# Reading side-chain swaps in a minibinder against a deaminase domain

The binder covers a mixed surface of strand, helix and loop on a CMP/dCMP-type deaminase domain-containing protein from Bacillota. It has 77 residues, forming a helix and three strands. Its first strand pairs with a target strand, with the binder helix on one side and a target helix on the other.

Target sequence: MYVGVCIDTACTLGVCAERNAIFNMITNGEDAIRRVIAVNWKGEAIPPCGACREFMAQLMPEDYRSIEIMMDYEKERVITLGDLTPEWWL

Starting binder: SREERELAIFTRRTREAVARMRRLMAELPIIEMRPVLVSARRGNRERIVVVMVARVAEPGGPPRREVEIEPRVYPLN

The two are predicted to dock like this:
Amino acid sequence: MYVGVCIDTACTLGVCAERNAIFNMITNGEDAIRRVIAVNWKGEAIPPCGACREFMAQLMPEDYRSIEIMMDYEKERVITLGDLTPEWWL
Amino acid sequence: SREERELAIFTRRTREAVARMRRLMAELPIIEMRPVLVSARRGNRERIVVVMVARVAEPGGPPRREVEIEPRVYPLN
Repeated sequence: MYVGVCIDTACTLGVCAERNAIFNMITNGEDAIRRVIAVNWKGEAIPPCGACREFMAQLMPEDYRSIEIMMDYEKERVITLGDLTPEWWL
Repeated sequence: SREERELAIFTRRTREAVARMRRLMAELPIIEMRPVLVSARRGNRERIVVVMVARVAEPGGPPRREVEIEPRVYPLN
């Protein structure tokens, strides 16, 4: 069993599940994110928070706009991180 | 097409992760759980990483701790 350390503060200092998944990807030698989905406890796809959008953008500064974000796994509706960062500083 | 097949595999793995979340929430004192799936490419290979973070109720009160469930890695083929 893998046990992560979590801080009681909400998402300010903690690590979101998205960033945890991406850290696992990097540790295993993967170098390009293609697609992400995050699902809440109700079983609904949710968009990444702003901190996770920033993290993915800085991880892939040349290509982040093409990263796919699945917004509905039943209907297979996909948008891009570029759609979620239309006026990004990078 | 390859892109359609890859999307279908990603969708199927997502459904499986949600089903596992629901079973765990029915069996354990989990108050919140967030499955996340990421597909990534290295050269011609693509893999899906699945991570679940669960917030577990503790006896005697509201302080809660998050437990990371061991990640699973699937080939996208």

All structures and effects on binding described here come from computation, and none is measured. Each variant is compared with the parent sequence, the best design so far. Swaps are always in the binder, and target residues are identified as such.

## 1. E6G and R41E

Problem: What follows from E6G in the helix and R41E in the first strand?

Solution: The variant ranks far worse and cannot be placed reliably. In the parent sequence, E6 grazes target R34 and R35, while R41 forms a backbone hydrogen bond with target A32. Glycine may weaken the helix, and E41 may be repelled by target E30 and D31, but their effects cannot be separated.

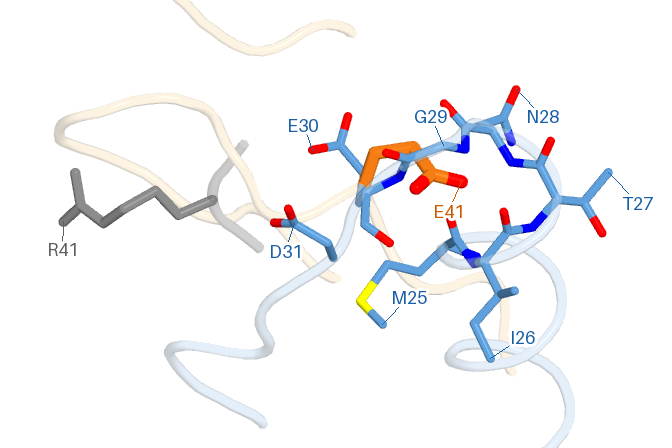
R41E near target E30 and D31, with the variant laid onto the earlier pose, the old side chain gray, the new one orange and target residues blue. Only one of the repeated predictions is pictured each time, with dashes for its possible hydrogen bonds; a bond that most other predictions lack is treated as absent in the text.

## 2. S39G and V51A

Problem: How does the binder fare with S39G in the first strand and V51A in the second?

Solution: Predicted binding is far weaker, with no dependable pose. S39 normally hydrogen-bonds to the backbone of target R34 and R35, and V51 rests against target N20 and A21. Both swaps remove side-chain atoms, and flexible glycine may also loosen the strand pairing.

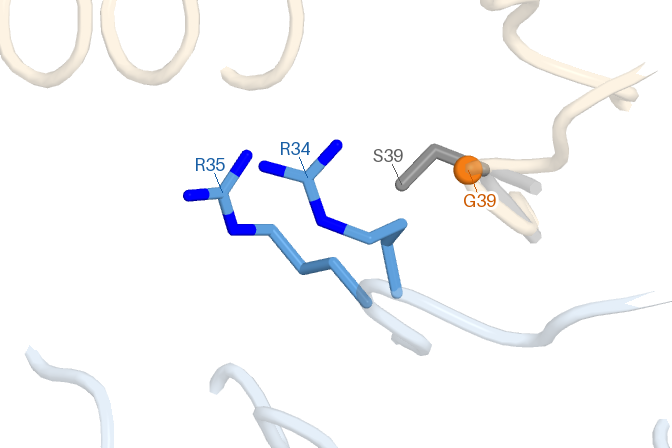
S39G beside target R34 and R35.

## 3. V56I and E68F

Problem: What do V56I in the second strand and E68F in the third do?

Solution: The modelled interface improves, and this variant becomes the parent sequence. Position 68 trades a hydrogen bond to target N20 for an aromatic ring lying against it, which may cover the surface better. Neither residue at 56 touches the target steadily, though an indirect contribution remains possible.

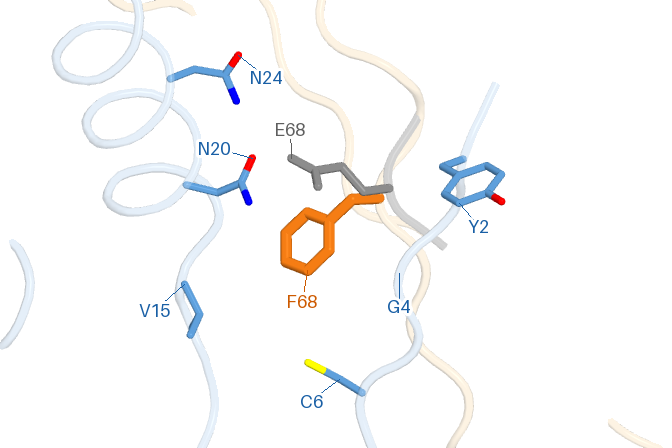
E68F among target Y2, N20 and N24.

## 4. M33F and E66Y

Problem: What is the effect of M33F in the first strand with E66Y in the third?

Solution: This pair is expected to hurt. M33 has a backbone hydrogen bond with target W41, whereas F33 only skims target V39, N40 and W41. Position 66 shifts from faint contact with target G4, V5 and C6 to faint contact with target C11. Neither ring settles against the target, and the lost bond may explain the decline.

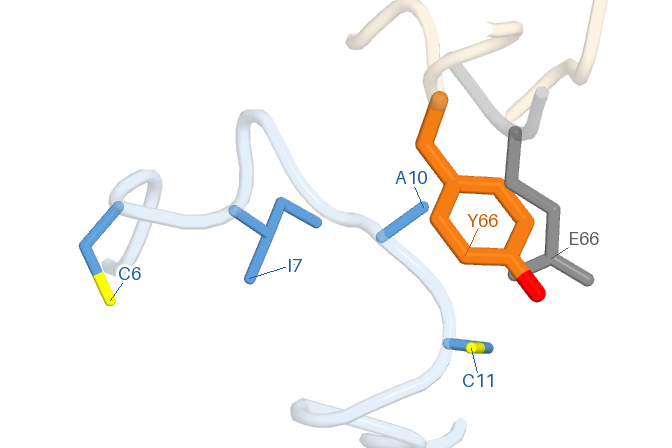
E66Y near target C6, A10 and C11.

## 5. R34V and R64E

Problem: How do R34V in the first strand and R64E in the third compare with the parent sequence?

Solution: The ranking is essentially unchanged, so neither is kept. Binder R34 makes only glancing contacts, while V34 nestles against target L13 and A17. However, E64 gives up the contact R64 has with target D8. A gain and a loss may cancel, or both may matter little.

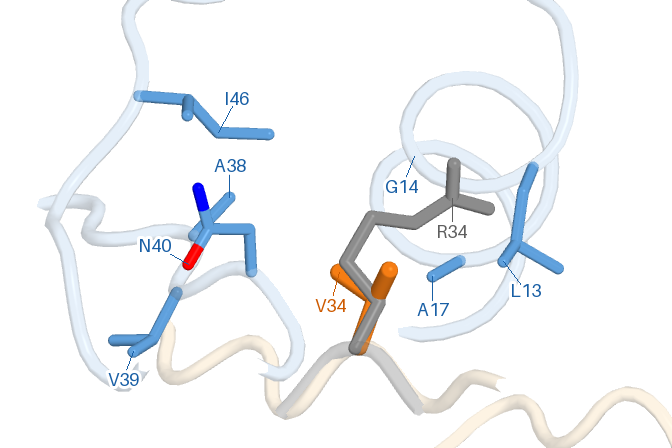
R34V near target L13 and A17.

## 6. T14I and R42S

Problem: What happens with T14I in the helix and R42S in the first strand?

Solution: The modelled interface deteriorates sharply, leaving no trustworthy pose. In the parent sequence, T14 sits against target I37 and Y73, while R42 lies along target G29 and E30. Isoleucine might crowd the first site, and serine has neither the reach nor the charge of arginine at the second.

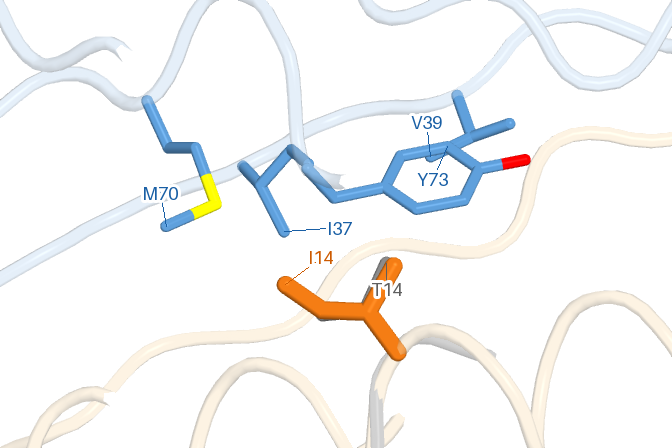
T14I near target I37, M70 and Y73.

## 7. P35M and E46V

Problem: What comes of P35M in the first strand and E46V in the second?

Solution: Predicted binding is stronger, and both swaps join the parent sequence. M35 keeps proline's backbone hydrogen bond and side-chain contact with target V39, while V46 loses a salt bridge to target R34. Elsewhere, binder V38 gains contact with target I33, V49 meets target N24, and R42 forms a salt bridge with target E30, although R41 loses backbone bonds. Methionine and valine suit strands better than the residues they replace, so the sheet may settle more favorably.

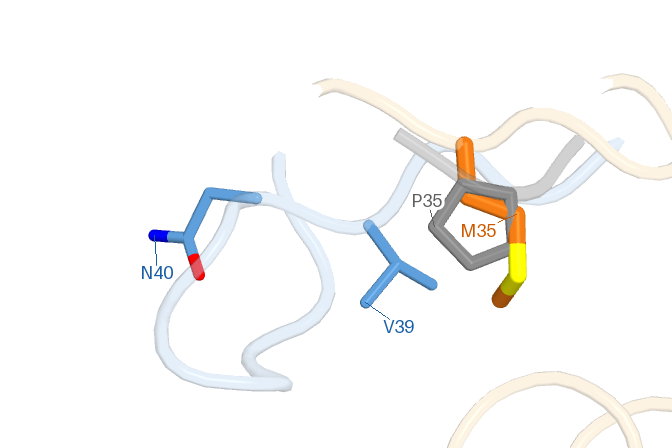
P35M beside target V39 and N40.

## 8. R34K and R65E

Problem: How does the design respond to R34K in the first strand and R65E in the third?

Solution: Predicted binding holds about level, and the parent sequence stays. Binder R34 now touches target L13, G14 and I46, of which lysine retains only L13. R65 lies against target C6 and D8; glutamate keeps C6 but brings a like charge near D8. These apparent drawbacks seem to cost little.

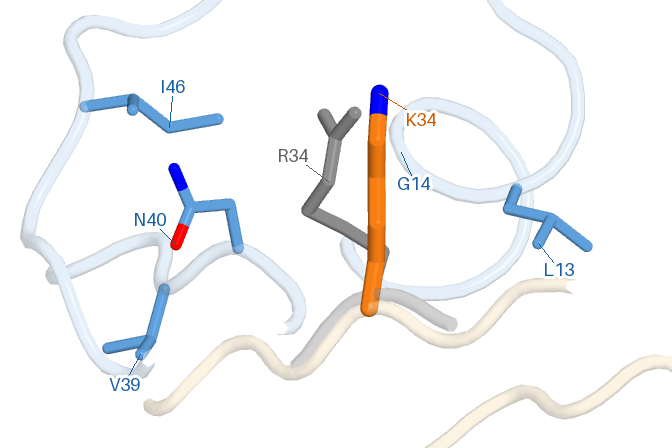
R34K near target L13, G14 and I46.

## 9. R65E and P71D

Problem: What results from pairing R65E with P71D, both in the third strand?

Solution: The variant ranks worse. E65 again keeps contact with target C6 alone. P71 rests on target Y2, whereas D71 hydrogen-bonds to target N28. Since R65E is tolerated in variant 8, P71D is the likelier cause: an exposed hydrogen bond may not repay the loss of proline against an aromatic ring.

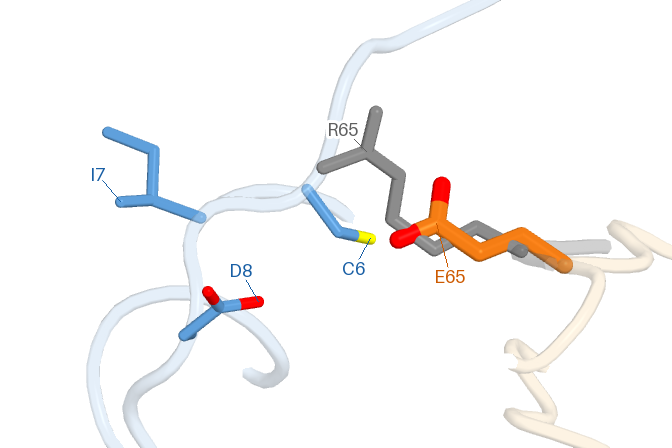
R65E near target C6 and D8.

## 10. V51A and P71D

Problem: What if P71D in the third strand accompanies V51A in the second?

Solution: Weaker binding is predicted. The smaller A51 keeps target A17 and A21 but loses N20. D71 leaves target Y2 and hydrogen-bonds to both target N24 and N28. Those bonds must compete with water, which may limit their value.

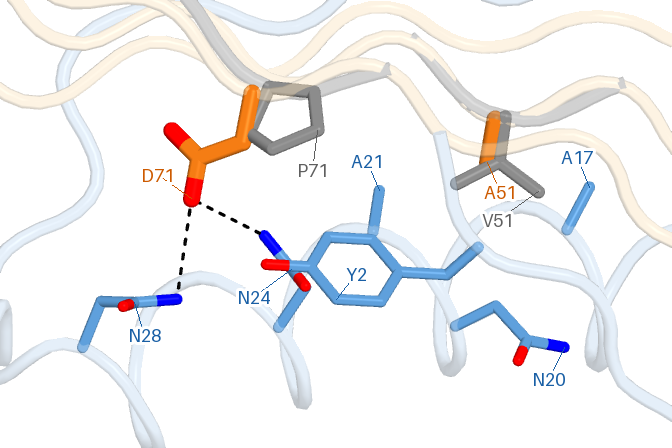
V51A and P71D with target Y2, A17, N20, A21, N24 and N28.

## 11. V51A and R65E

Problem: Where does V51A in the second strand with R65E in the third rank?

Solution: It ranks about even with the parent sequence, which is retained. Here A51 keeps all three of valine's partners, target A17, N20 and A21, while E65 has no lasting target contact. Tolerance of this pair points to P71D in variants 9 and 10. It also suggests S39G drives the decline in variant 2, though that has a different parent sequence.

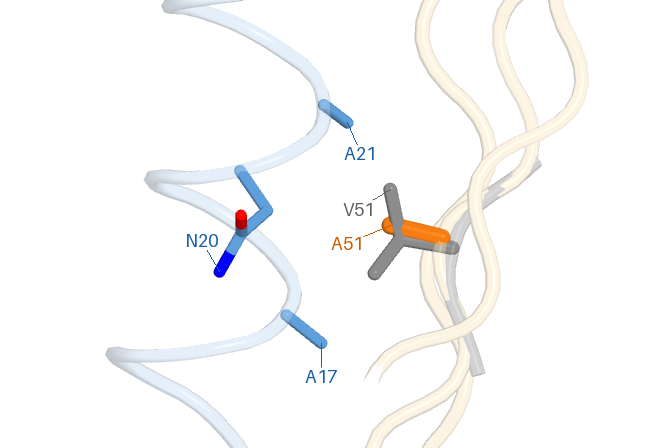
V51A beside target A17, N20 and A21.

## 12. E6I and V38L

Problem: What do E6I in the helix and V38L in the first strand bring?

Solution: The modelled interface deteriorates. E6 has a salt bridge with target R34 in this parent sequence; uncharged I6 merely brushes target R35. L38 touches the same target residues as valine: A21, I22, M25, I33 and V36. The lost charge pair is the visible explanation, but leucine could also fit less well.

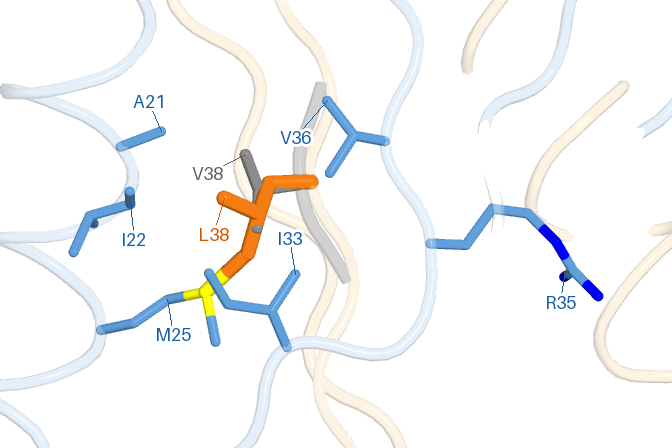
V38L among target A21, I22, M25, I33 and V36.

## 13. E3D and V38Y

Problem: How does E3D in the helix perform with V38Y in the first strand?

Solution: Together they are expected to hurt. D3 turns a marginal contact with target R34 into a salt bridge. Y38 hydrogen-bonds to target N24 and the backbone of target M25, but loses valine's contacts with target I22, I33 and V36. Binder A40 and V49 lose contacts too, suggesting that tyrosine is too bulky for this hydrophobic hollow.

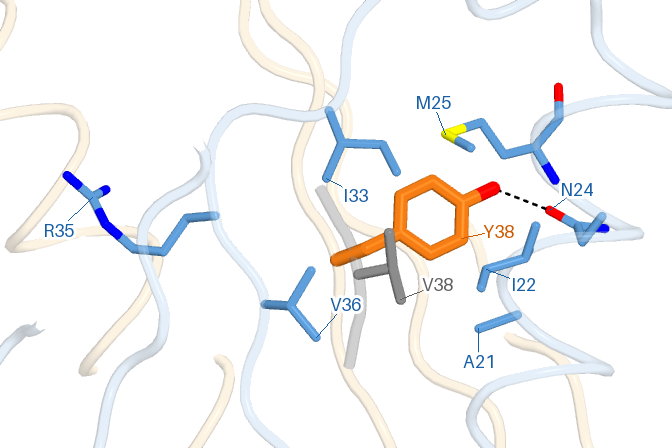
V38Y near target A21, N24 and M25.

## 14. I69V and P71D

Problem: What happens when the third strand carries I69V and P71D?

Solution: This combination ranks worse. I69 forms a backbone hydrogen bond with target Y2 and presses against target Y2, N20 and N24; the shorter valine only grazes the two asparagines. D71 exchanges target Y2 for contact with N24 and a hydrogen bond to N28. Losing Y2 at both positions plausibly loosens this edge, though the share due to I69V is unclear.

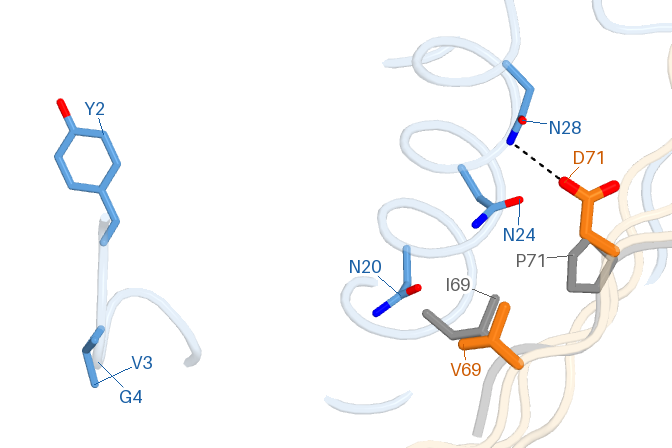
I69V and P71D near target Y2, N20, N24 and N28.

## 15. R15F and P71L

Problem: What is the result of R15F in the helix with P71L in the third strand?

Solution: Predicted binding is much weaker. R15 lies on target Y73 and forms a salt bridge with target E74, and P71 touches target Y2. Neither replacement holds a steady contact. The pose shifts, and binder V38 loses target I22 and M25. Hydrophobic side chains apparently cannot stand in for these two anchors together.

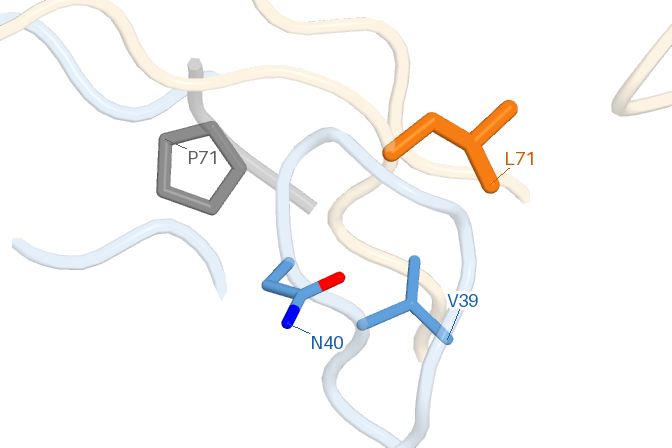
P71L near target V39 and N40, with the old binder laid onto the new pose.

## 16. R15I and M35R

Problem: How do R15I in the helix and M35R in the first strand fare?

Solution: The variant ranks far worse, and its placement is uncertain. Isoleucine cannot reproduce the salt bridge from R15 to target E74, while arginine puts a charge where M35 meets hydrophobic target V39. Either could be responsible, though both variants lacking R15 fall steeply.

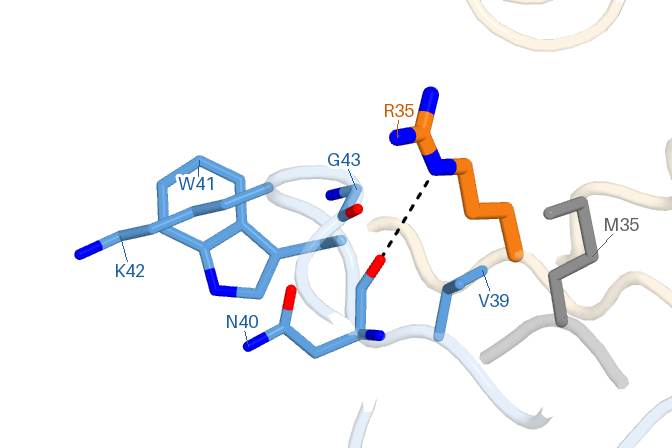
M35R near target V39, N40 and W41.

## 17. S39R and R41K

Problem: What follows from S39R and R41K, both in the first strand?

Solution: The modelled interface deteriorates greatly. R39 keeps the backbone pairing with target R34 and R35, but loses serine's additional hydrogen bond and sets a positive charge beside both arginines. K41 turns slight contact with target A32 into a backbone bond. Salt bridges from binder E6 and R42 disappear, although binder R34 gains one with target E18. Repulsion at position 39 is a plausible cause.

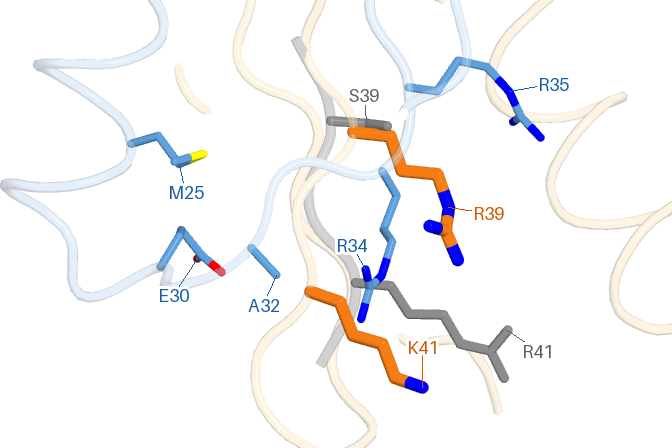
S39R and R41K near target E30, A32, R34 and R35.

## What this target wants

The best design is variant 7, carrying P35M, E46V, V56I and E68F. It ranks far better than the start and has a confidently predicted interface.

Final binder: SREERELAIFTRRTREAVARMRRLMAELPIIEMRMVLVSARRGNRVRIVVVMVARIAEPGGPPRREVFIEPRVYPLN

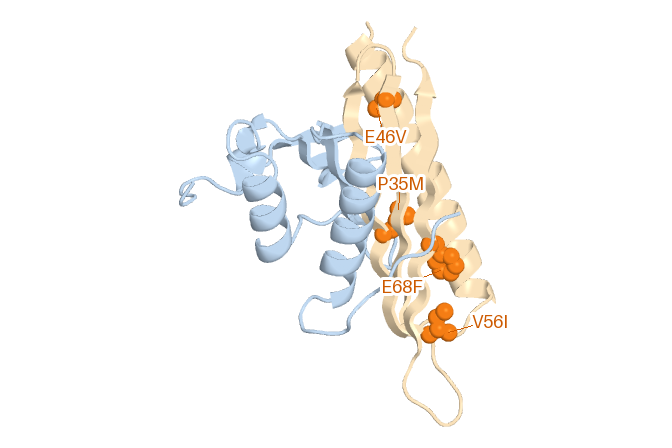
The final complex, with the target pale blue, the binder pale orange and side chains that differ from the start as orange spheres.

The predictions favor a first strand that pairs with target R34 through V39 using binder M35, L37 and S39. Position 38 appears to suit compact valine, and position 39 small, polar serine. On the binder helix, F10 and T14 cover target I37, while R15 pairs with target E74 and E6 with target R34. Binder R42 and R47 supply positive charge to target E30. Hydrophobic V49, V51 and V53 cover the target helix, and I69 and P71 hold target Y2. Binder positions 34, 51 and 65 tolerate the swaps tried in at least some pairings.

Because swaps come in pairs, individual preferences remain inferences. The predictions argue against glycine or arginine at 39, larger side chains at 38, aspartate at 71 and loss of R15. Overall, they favor preserving backbone pairing and close nonpolar contact over adding exposed hydrogen bonds.